A binder for this site had to cover greasy side chains on neighbouring helices while accommodating the acidic residues and exposed loop backbone beside them. The target was a helix-turn-helix domain-containing protein from Mycobacteriaceae, and the binder was a 125-residue nanobody.

Target sequence: MVTYERVWDALTTTPAEADELHARSQLLHALTSLVHTRGWSVEEAARHLHLTAVRTELLIAGDINAFSLDELRALDDLTRTPGG

Starting nanobody: QVQLVESGGGSVQAGGSLRLSCAASGNVRGIFVMGWFRQGPGKEREGVASILISTGRTYYTDSVKGRFTISQDNAKNTIYLQMNSLKPEDTAMYFCAGLGVSLNPNSGNPLEVYWGRGTQVTVSS

Backbone model:
């Protein structure tokens, strides 16, 4: 059985590139999971995340290439801040 | 969900060439790396070549460098493996693999690996 770690290792990127992609993946997965578990429509997610509908659809689809690490961190901060 | 479908396998004599294709369909936007693995008789599955979808950057295992070329056609969500100067040691089931962001909200793992069913490559001496 080949695990995702072995696929990642076998598909080799530079350490910095791998770390950055992994961090983006963690944040994007958390955000898409939140939208799903909250039952938000595209419109509701767009309002909560301060995104356009088009960009929200990209987020929900998991389009990692549409969002930089800094953007994903900012979106994650919006979801973690009490009071909003 | 993501489906990966390989094609292009077959039998050739040593020194010959084959071109494998892997078409991805479904929710492919989260896939950021695609590549090829192979499993020969009595051997463990090993990585062969990969491509980072956003940049086109490629990586190869040492035993295939200079002989195999991975490429992509993003309009078709397809990767290819051009295999030249084939050797009997290249005989294996070749699997397409993709690594992407998990969209399963119940997964604790932010990544998901997708596999094709494989295509057989047989190189006779």
């Amino acid at each position: 059985m080949v695990t995702y770690e072995r696929v990642w290792d076998a598909l080799t990127t530079t350490p910095a590139e791998a770390d950055e992609l992994h961090a983006r993946s963690q944040l994007l997965h958390a955000l898409t999971s939140l939208v799903h578990t909250r039952g938000w429509s595209v419109e509701e997610a767009a309002r909560h995340l301060h995104l356009t509908a088009v960009r929200t659809e990209l987020l929900i689809a998991g389009d990692i290439n549409a969002f930089s690490l800094d953007e994903l961190r900012a979106l994650d901060d919006l979801t973690r801040t009490p009071g909003g | 969900q993501v489906q990966l479908v390989e094609s292009g396998g077959g039998s050739v004599q040593a020194g010959g060439s084959l071109r494998l294709s892997c078409a991805a369909s479904g929710n492919v936007r989260g896939i950021f790396v695609m590549g090829w693995f192979r499993q020969g008789p009595g051997k463990e599955r090993e990585g062969v070549a990969s491509i980072l979808i956003s940049t086109g950057r490629t990586y190869y295992t040492d035993s295939v460098k200079g002989r195999f070329t991975i490429s992509q056609d993003n309009a078709k969500n397809t990767i290819y493996l051009q295999m030249n100067s084939l050797k009997p040691e290249d005989t294996a089931m070749y699997f397409c693999a993709g690594l992407g962001v998990s969209l399963n909200p119940n997964s604790g793992n932010p990544l998901e690996v997708y596999w094709g069913r494989g295509t057989q490559v047989t190189v006779s001496s």

All structures and binding effects described here were predicted; none were measured. Residues are numbered sequentially along each chain, without an antibody numbering scheme. Every mutation was in the nanobody, and each variant was built on and compared with the current lead, initially the starting design.

## Variant 1: Ser102Arg/Pro110Ala

The predicted binding outlook for Ser102Arg/Pro110Ala was negative. In the binder's third binding loop, CDR3, Arg102 kept serine's backbone hydrogen bond to target His29 and also leaned against that residue. Ala110 retained proline's contacts with target Gln26 and His29 and added Ser25. These contacts did not explain the decline, though losing proline may have loosened the loop.

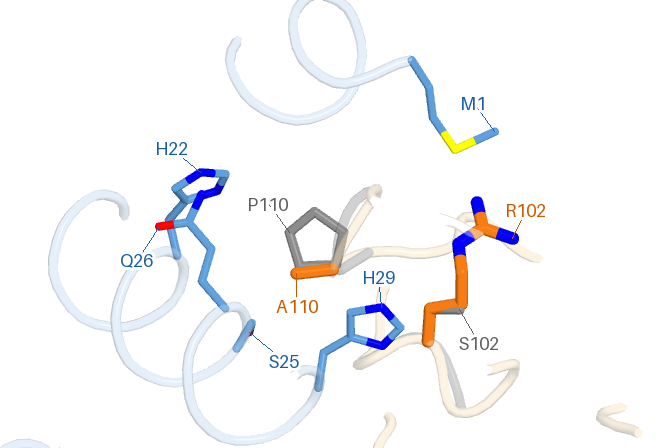
Ser102Arg/Pro110Ala near target Ser25, Gln26 and His29, with old side chains gray, new ones orange and target residues blue. Dashes in these pictures mark polar contacts in a single prediction; the text follows the consensus of the predictions, so the two can differ.

## Variant 2: Arg57Asp/Leu111Gly

The Arg57Asp/Leu111Gly variant's affinity was estimated to be lower than the current lead's. In CDR2, Arg57 had formed a salt bridge with target Glu17, whereas aspartate put a like charge beside it. In CDR3, Leu111 had rested against target Tyr4 and Trp8, but glycine only grazed Tyr4. Charge repulsion, uncovered aromatic surface or both could have been responsible.

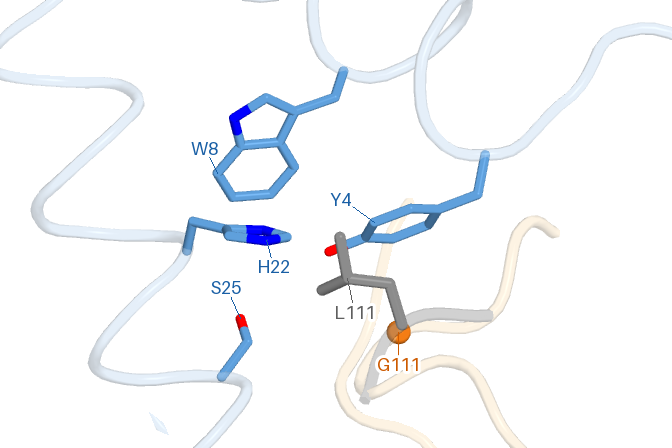
Leu111Gly beside target Tyr4 and Trp8.

## Variant 3: Tyr59Met/Leu103Trp

When introduced into this binder, Tyr59Met/Leu103Trp was predicted to impair binding severely. In CDR2, Tyr59 had touched target Thr12 and Thr13 and hydrogen-bonded to Glu17; methionine, lacking the hydroxyl, kept only Thr13. In CDR3, Leu103 had spanned target Thr32 and Ala61, while the bulkier tryptophan met only Ala61. New hydrogen bonds elsewhere, to target Ile64 and Asn65, evidently did not compensate.

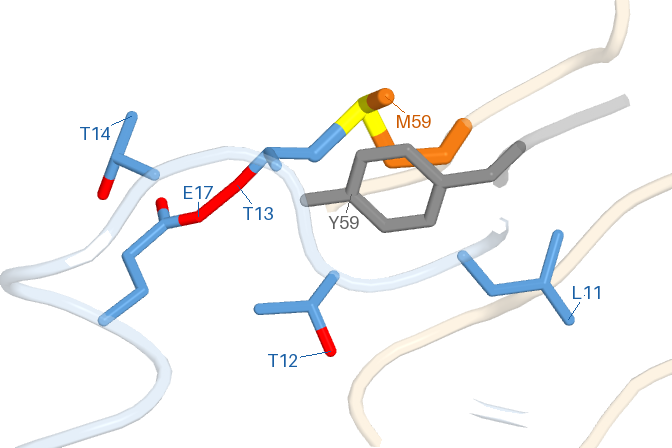
Tyr59Met near target Thr12, Thr13 and Glu17.

## Variant 4: Gly35Val

With Gly35Val swapped in, the nanobody was expected to bind much like the current lead. This CDR1 position went from brushing target Leu11 to brushing target Val7. The added hydrophobic bulk apparently found little to cover, and it was not carried forward.

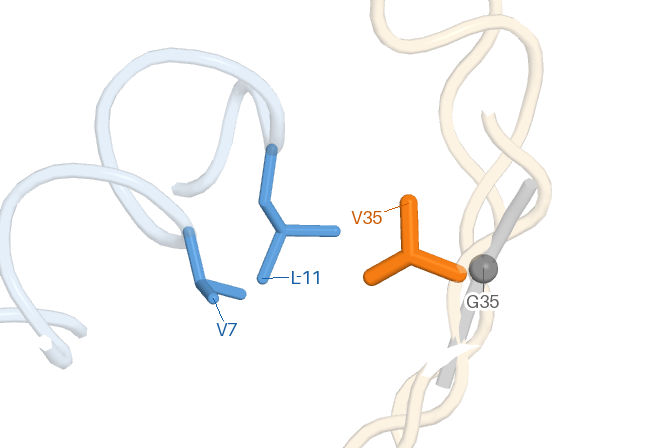
Gly35Val near target Val7 and Leu11.

## Variant 5: Asn104Ser/Val113Thr

For Asn104Ser/Val113Thr, binding was expected to hold about level. In CDR3, position 104 stayed at the margin of the interface. Val113 had lain against target Tyr4 and Val7, whereas threonine touched Trp8 and hydrogen-bonded to it and to Glu5. Polar gains may have offset nonpolar losses, although other contacts also rearranged. Neither mutation was kept.

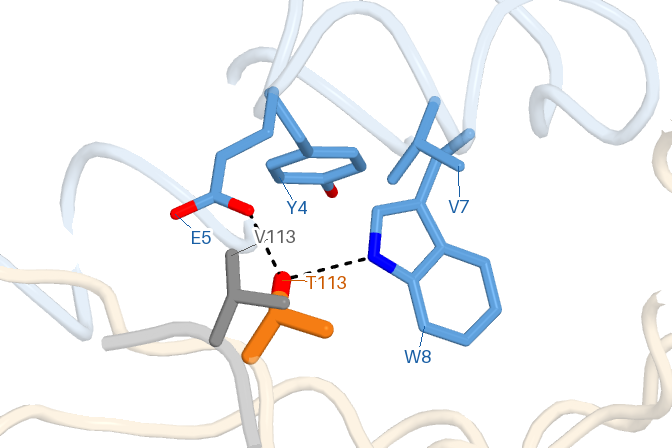
Val113Thr among target Tyr4, Glu5, Val7 and Trp8.

## Variant 6: Gly30Asn/Leu103Asp

As a result of Gly30Asn/Leu103Asp, predicted affinity decreased. Position 30 in CDR1 only skimmed the target before and after. Binder Asp103 lost leucine's contacts with target Thr32 and Ala61 and found no stable replacement. A carboxylate is a poor partner for methyl groups, making this the likelier cause, though it was not tested alone.

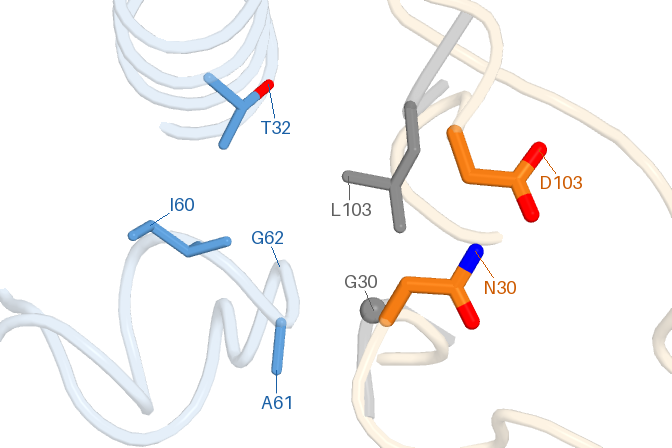
Gly30Asn/Leu103Asp near target Thr32, Ala61 and Gly62.

## Variant 7: Val33His/Leu103Pro

The computed binding outlook for Val33His/Leu103Pro was unfavorable. In CDR1, histidine exchanged valine's contact with target Leu11 for one with Trp8, while binder Pro103 let go of target Thr32 and Ala61. The whole nanobody also shifted on the target, so the decline could not be pinned on either local change.

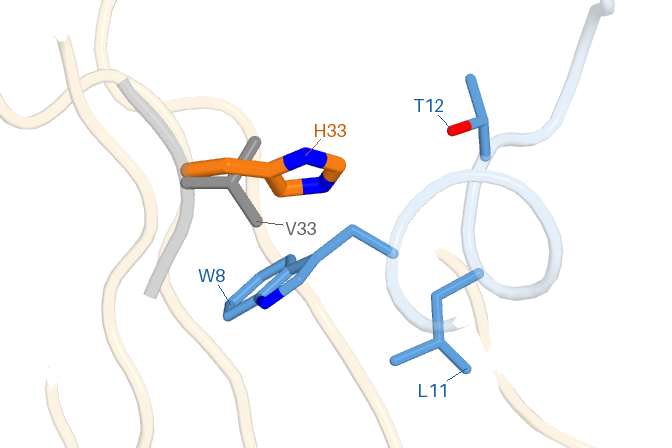
Val33His near target Trp8, Leu11 and Thr12.

## Variant 8: Val33Phe/Leu111Asn

The Val33Phe/Leu111Asn variant's affinity was estimated to be higher than the current lead's. Where binder Val33 had reached only target Leu11, phenylalanine also reached Trp8, Thr13 and Leu21, suggesting there had been hydrophobic space to fill. Binder Asn111 gave up leucine's contact with target Trp8 but stayed against Tyr4 and hydrogen-bonded to Ser25. Either mutation could have helped, and both entered the current lead.

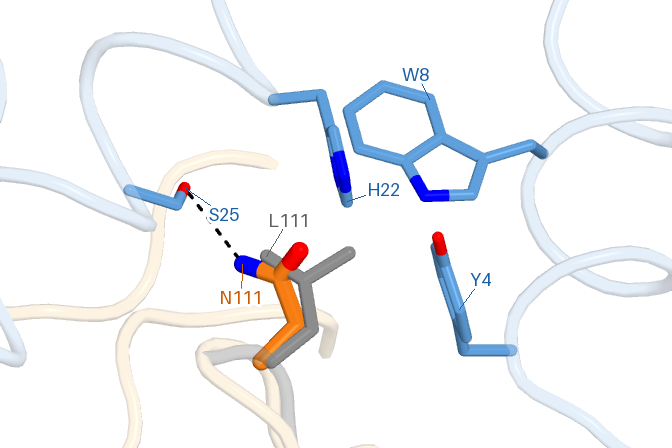
Leu111Asn beside target Tyr4, Trp8 and Ser25.

## Variant 9: Arg29Gln/Leu52Arg

Introducing Arg29Gln/Leu52Arg impaired modelled binding. In CDR1, neutral Gln29 still touched target Asp63 but lost arginine's salt bridge to it and the contact with Ala61. In CDR2, Leu52 had scarcely reached target Glu17; arginine formed salt bridges with Glu17 and Glu20 and touched Leu21, but also approached the target's positive Arg24. The new charge pairs apparently did not cover the costs.

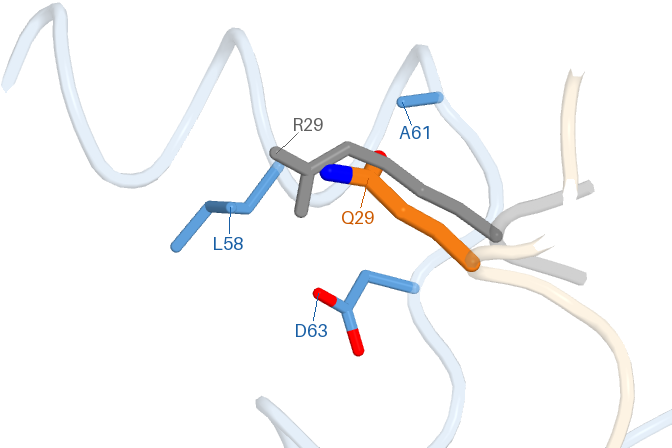
Arg29Gln near target Leu58, Ala61 and Asp63.

## Variant 10: Leu52Arg

With Leu52Arg swapped in alone, the nanobody was predicted to end up a weaker binder. Arginine again paired with target Glu17 and Glu20 while sitting near Arg24. Binder Phe32, Phe33 and Arg45 lost their respective contacts with target Trp8, Leu11 and Val2, although binder Phe37 gained Trp8 and Leu11. Repulsion, the cost of stripping water from charged groups, or this rearrangement may have outweighed the salt bridges.

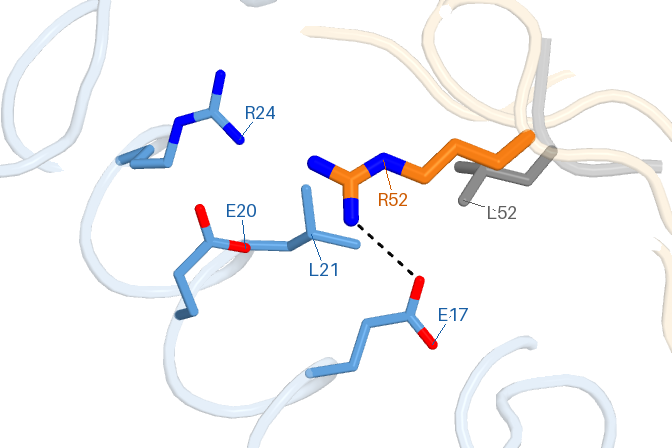
Leu52Arg among target Glu17, Glu20, Leu21 and Arg24.

## Variant 11: Thr58Asn/Tyr59Lys

For Thr58Asn/Tyr59Lys, binding strength was expected to rise. In the current lead, Tyr59 had rested against target Ala10 and Thr12. Lysine instead hydrogen-bonded to the backbone of target Asp9 and Thr12 and lay along Thr13. Its flexible, positive side chain plausibly suited the carbonyls left exposed where a helix ends. Binder position 58 gained only a glancing contact with target Thr13, but a contribution could not be excluded. Both mutations were carried forward.

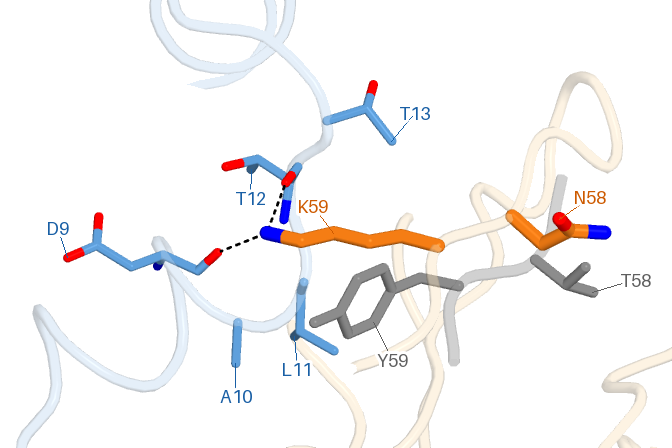
Thr58Asn/Tyr59Lys beside the target stretch from Asp9 to Thr13.

## Variant 12: Ser54Ile/Leu99Ala

As a result of Ser54Ile/Leu99Ala, computed affinity fell. In CDR2, the previously peripheral position 54 now met target Leu21. In CDR3, shortening Leu99 preserved contact with target Trp8 but surrendered Leu11. Binder Arg29 also lost its salt bridge to target Asp63, so the damage may have extended beyond thinner hydrophobic coverage.

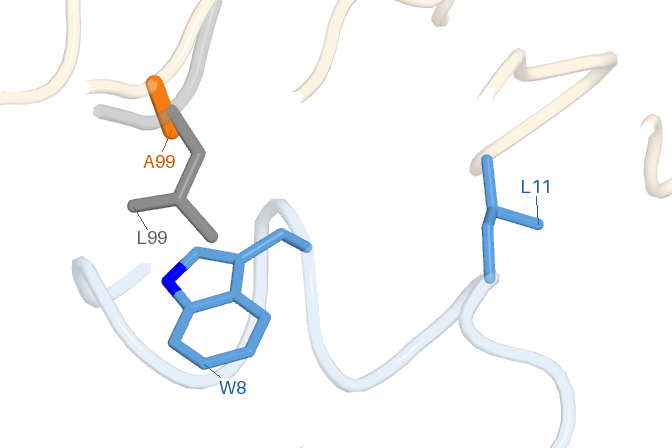
Leu99Ala beside target Trp8 and Leu11.

## Variant 13: Lys59Tyr/Asn111Gly

The predicted binding outlook for Lys59Tyr/Asn111Gly was strongly negative. The restored tyrosine touched target Leu11, Thr12 and Thr13 and hydrogen-bonded to Glu17, but lysine's bonds to the target backbone vanished. Binder Asn111 had by now been hydrogen-bonding to target Tyr4 and Ser25 and contacting Trp8; glycine hardly reached Tyr4. Disrupting both polar anchors at once may explain the size of the drop.

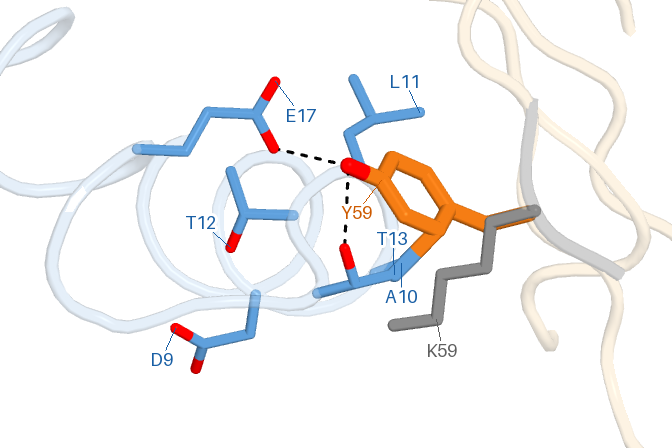
Lys59Tyr near target Asp9, Thr12, Thr13 and Glu17.

## Variant 14: Ser50Gly/Asn104Ser

The Ser50Gly/Asn104Ser variant's affinity was estimated to be close to the current lead's. In CDR2, glycine lost serine's hydrogen bond to the backbone of target Leu11, while binder position 104 remained marginal. Either that bond mattered little, or new ones from binder Asn106 to target Ser33 and Thr37 compensated. Neither mutation was kept.

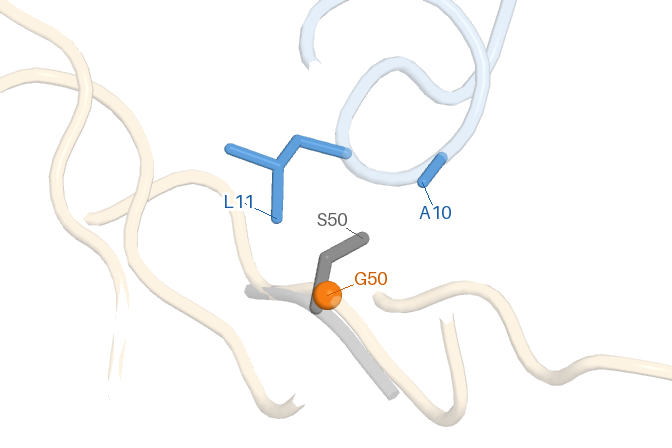
Ser50Gly beside target Ala10 and Leu11.

## Variant 15: Val101Ala

When introduced alone, Val101Ala was predicted to weaken binding greatly. This CDR3 valine had nestled among target Ser25, Leu28, His29 and Ile64, and alanine reached only Ser25 and Leu28. More distant contacts also disappeared, including a salt bridge between binder Glu44 and target Arg6. Valine's branches probably filled a recess between helices and helped seat the loop.

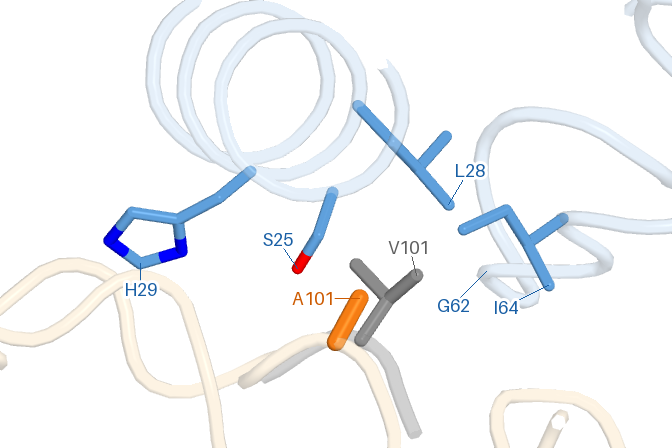
Val101Ala among target Ser25, Leu28, His29 and Ile64.

## Variant 16: Phe33Leu

With Phe33Leu swapped in, the nanobody was predicted to end up a stronger binder. Leucine kept the ring's hydrophobic partners, target Leu11 and Leu21, and shed the polar Thr12 and Glu17. Binder Leu52 now reached target Leu21, while binder Arg57 and Lys59 gained hydrogen bonds to the target backbone at Leu11 and Ala10, respectively. The smaller side chain may have let CDR2 settle closer, and it was kept.

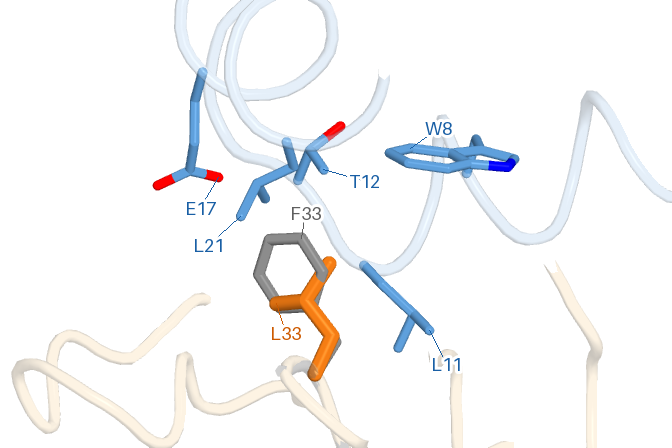
Phe33Leu near target Leu11, Thr12, Glu17 and Leu21.

## The resulting design

Variant 16 was the best overall. It carried Val33Leu/Thr58Asn/Tyr59Lys/Leu111Asn and was predicted to bind far better than the starting nanobody, with a confidently modelled interface.

Final nanobody: QVQLVESGGGSVQAGGSLRLSCAASGNVRGIFLMGWFRQGPGKEREGVASILISTGRNKYTDSVKGRFTISQDNAKNTIYLQMNSLKPEDTAMYFCAGLGVSLNPNSGNPNEVYWGRGTQVTVSS

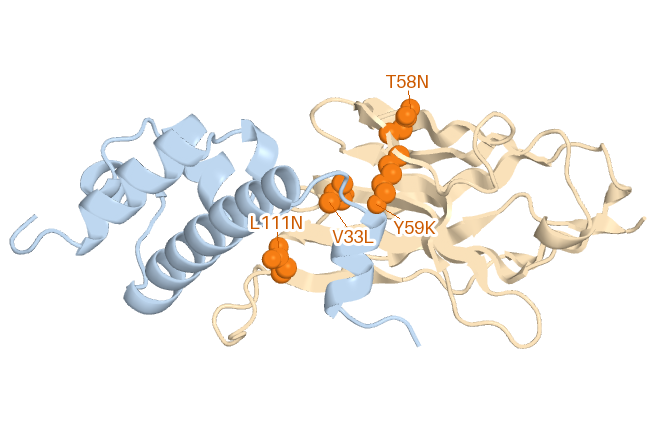
The final complex, with the target pale blue, the binder pale orange and the Val33Leu/Thr58Asn/Tyr59Lys/Leu111Asn side chains as orange spheres.

## What this target wanted

The predictions favored a closely fitted hydrophobic centre. The clearest evidence came from single mutations: binder position 101 strongly preferred valine to alanine against target Leu28, His29 and Ile64, and binder position 33 preferred leucine to phenylalanine against target Leu11 and Leu21. Paired mutations also supported keeping binder Leu99 and Leu103.

Around that centre, the favored designs had well-placed polar groups: binder Lys59 at the target's helix end, binder Asn111 beside target Tyr4 and Ser25, and binder Arg29 and Arg57 opposite target Asp63 and Glu17. None of these was tested alone.

The predictions argued against trimming binder Val101 and, less directly, against glycine at binder position 111 or tryptophan, aspartate or proline at 103. They also disfavored arginine at binder position 52, where new salt bridges came with a like charge close by.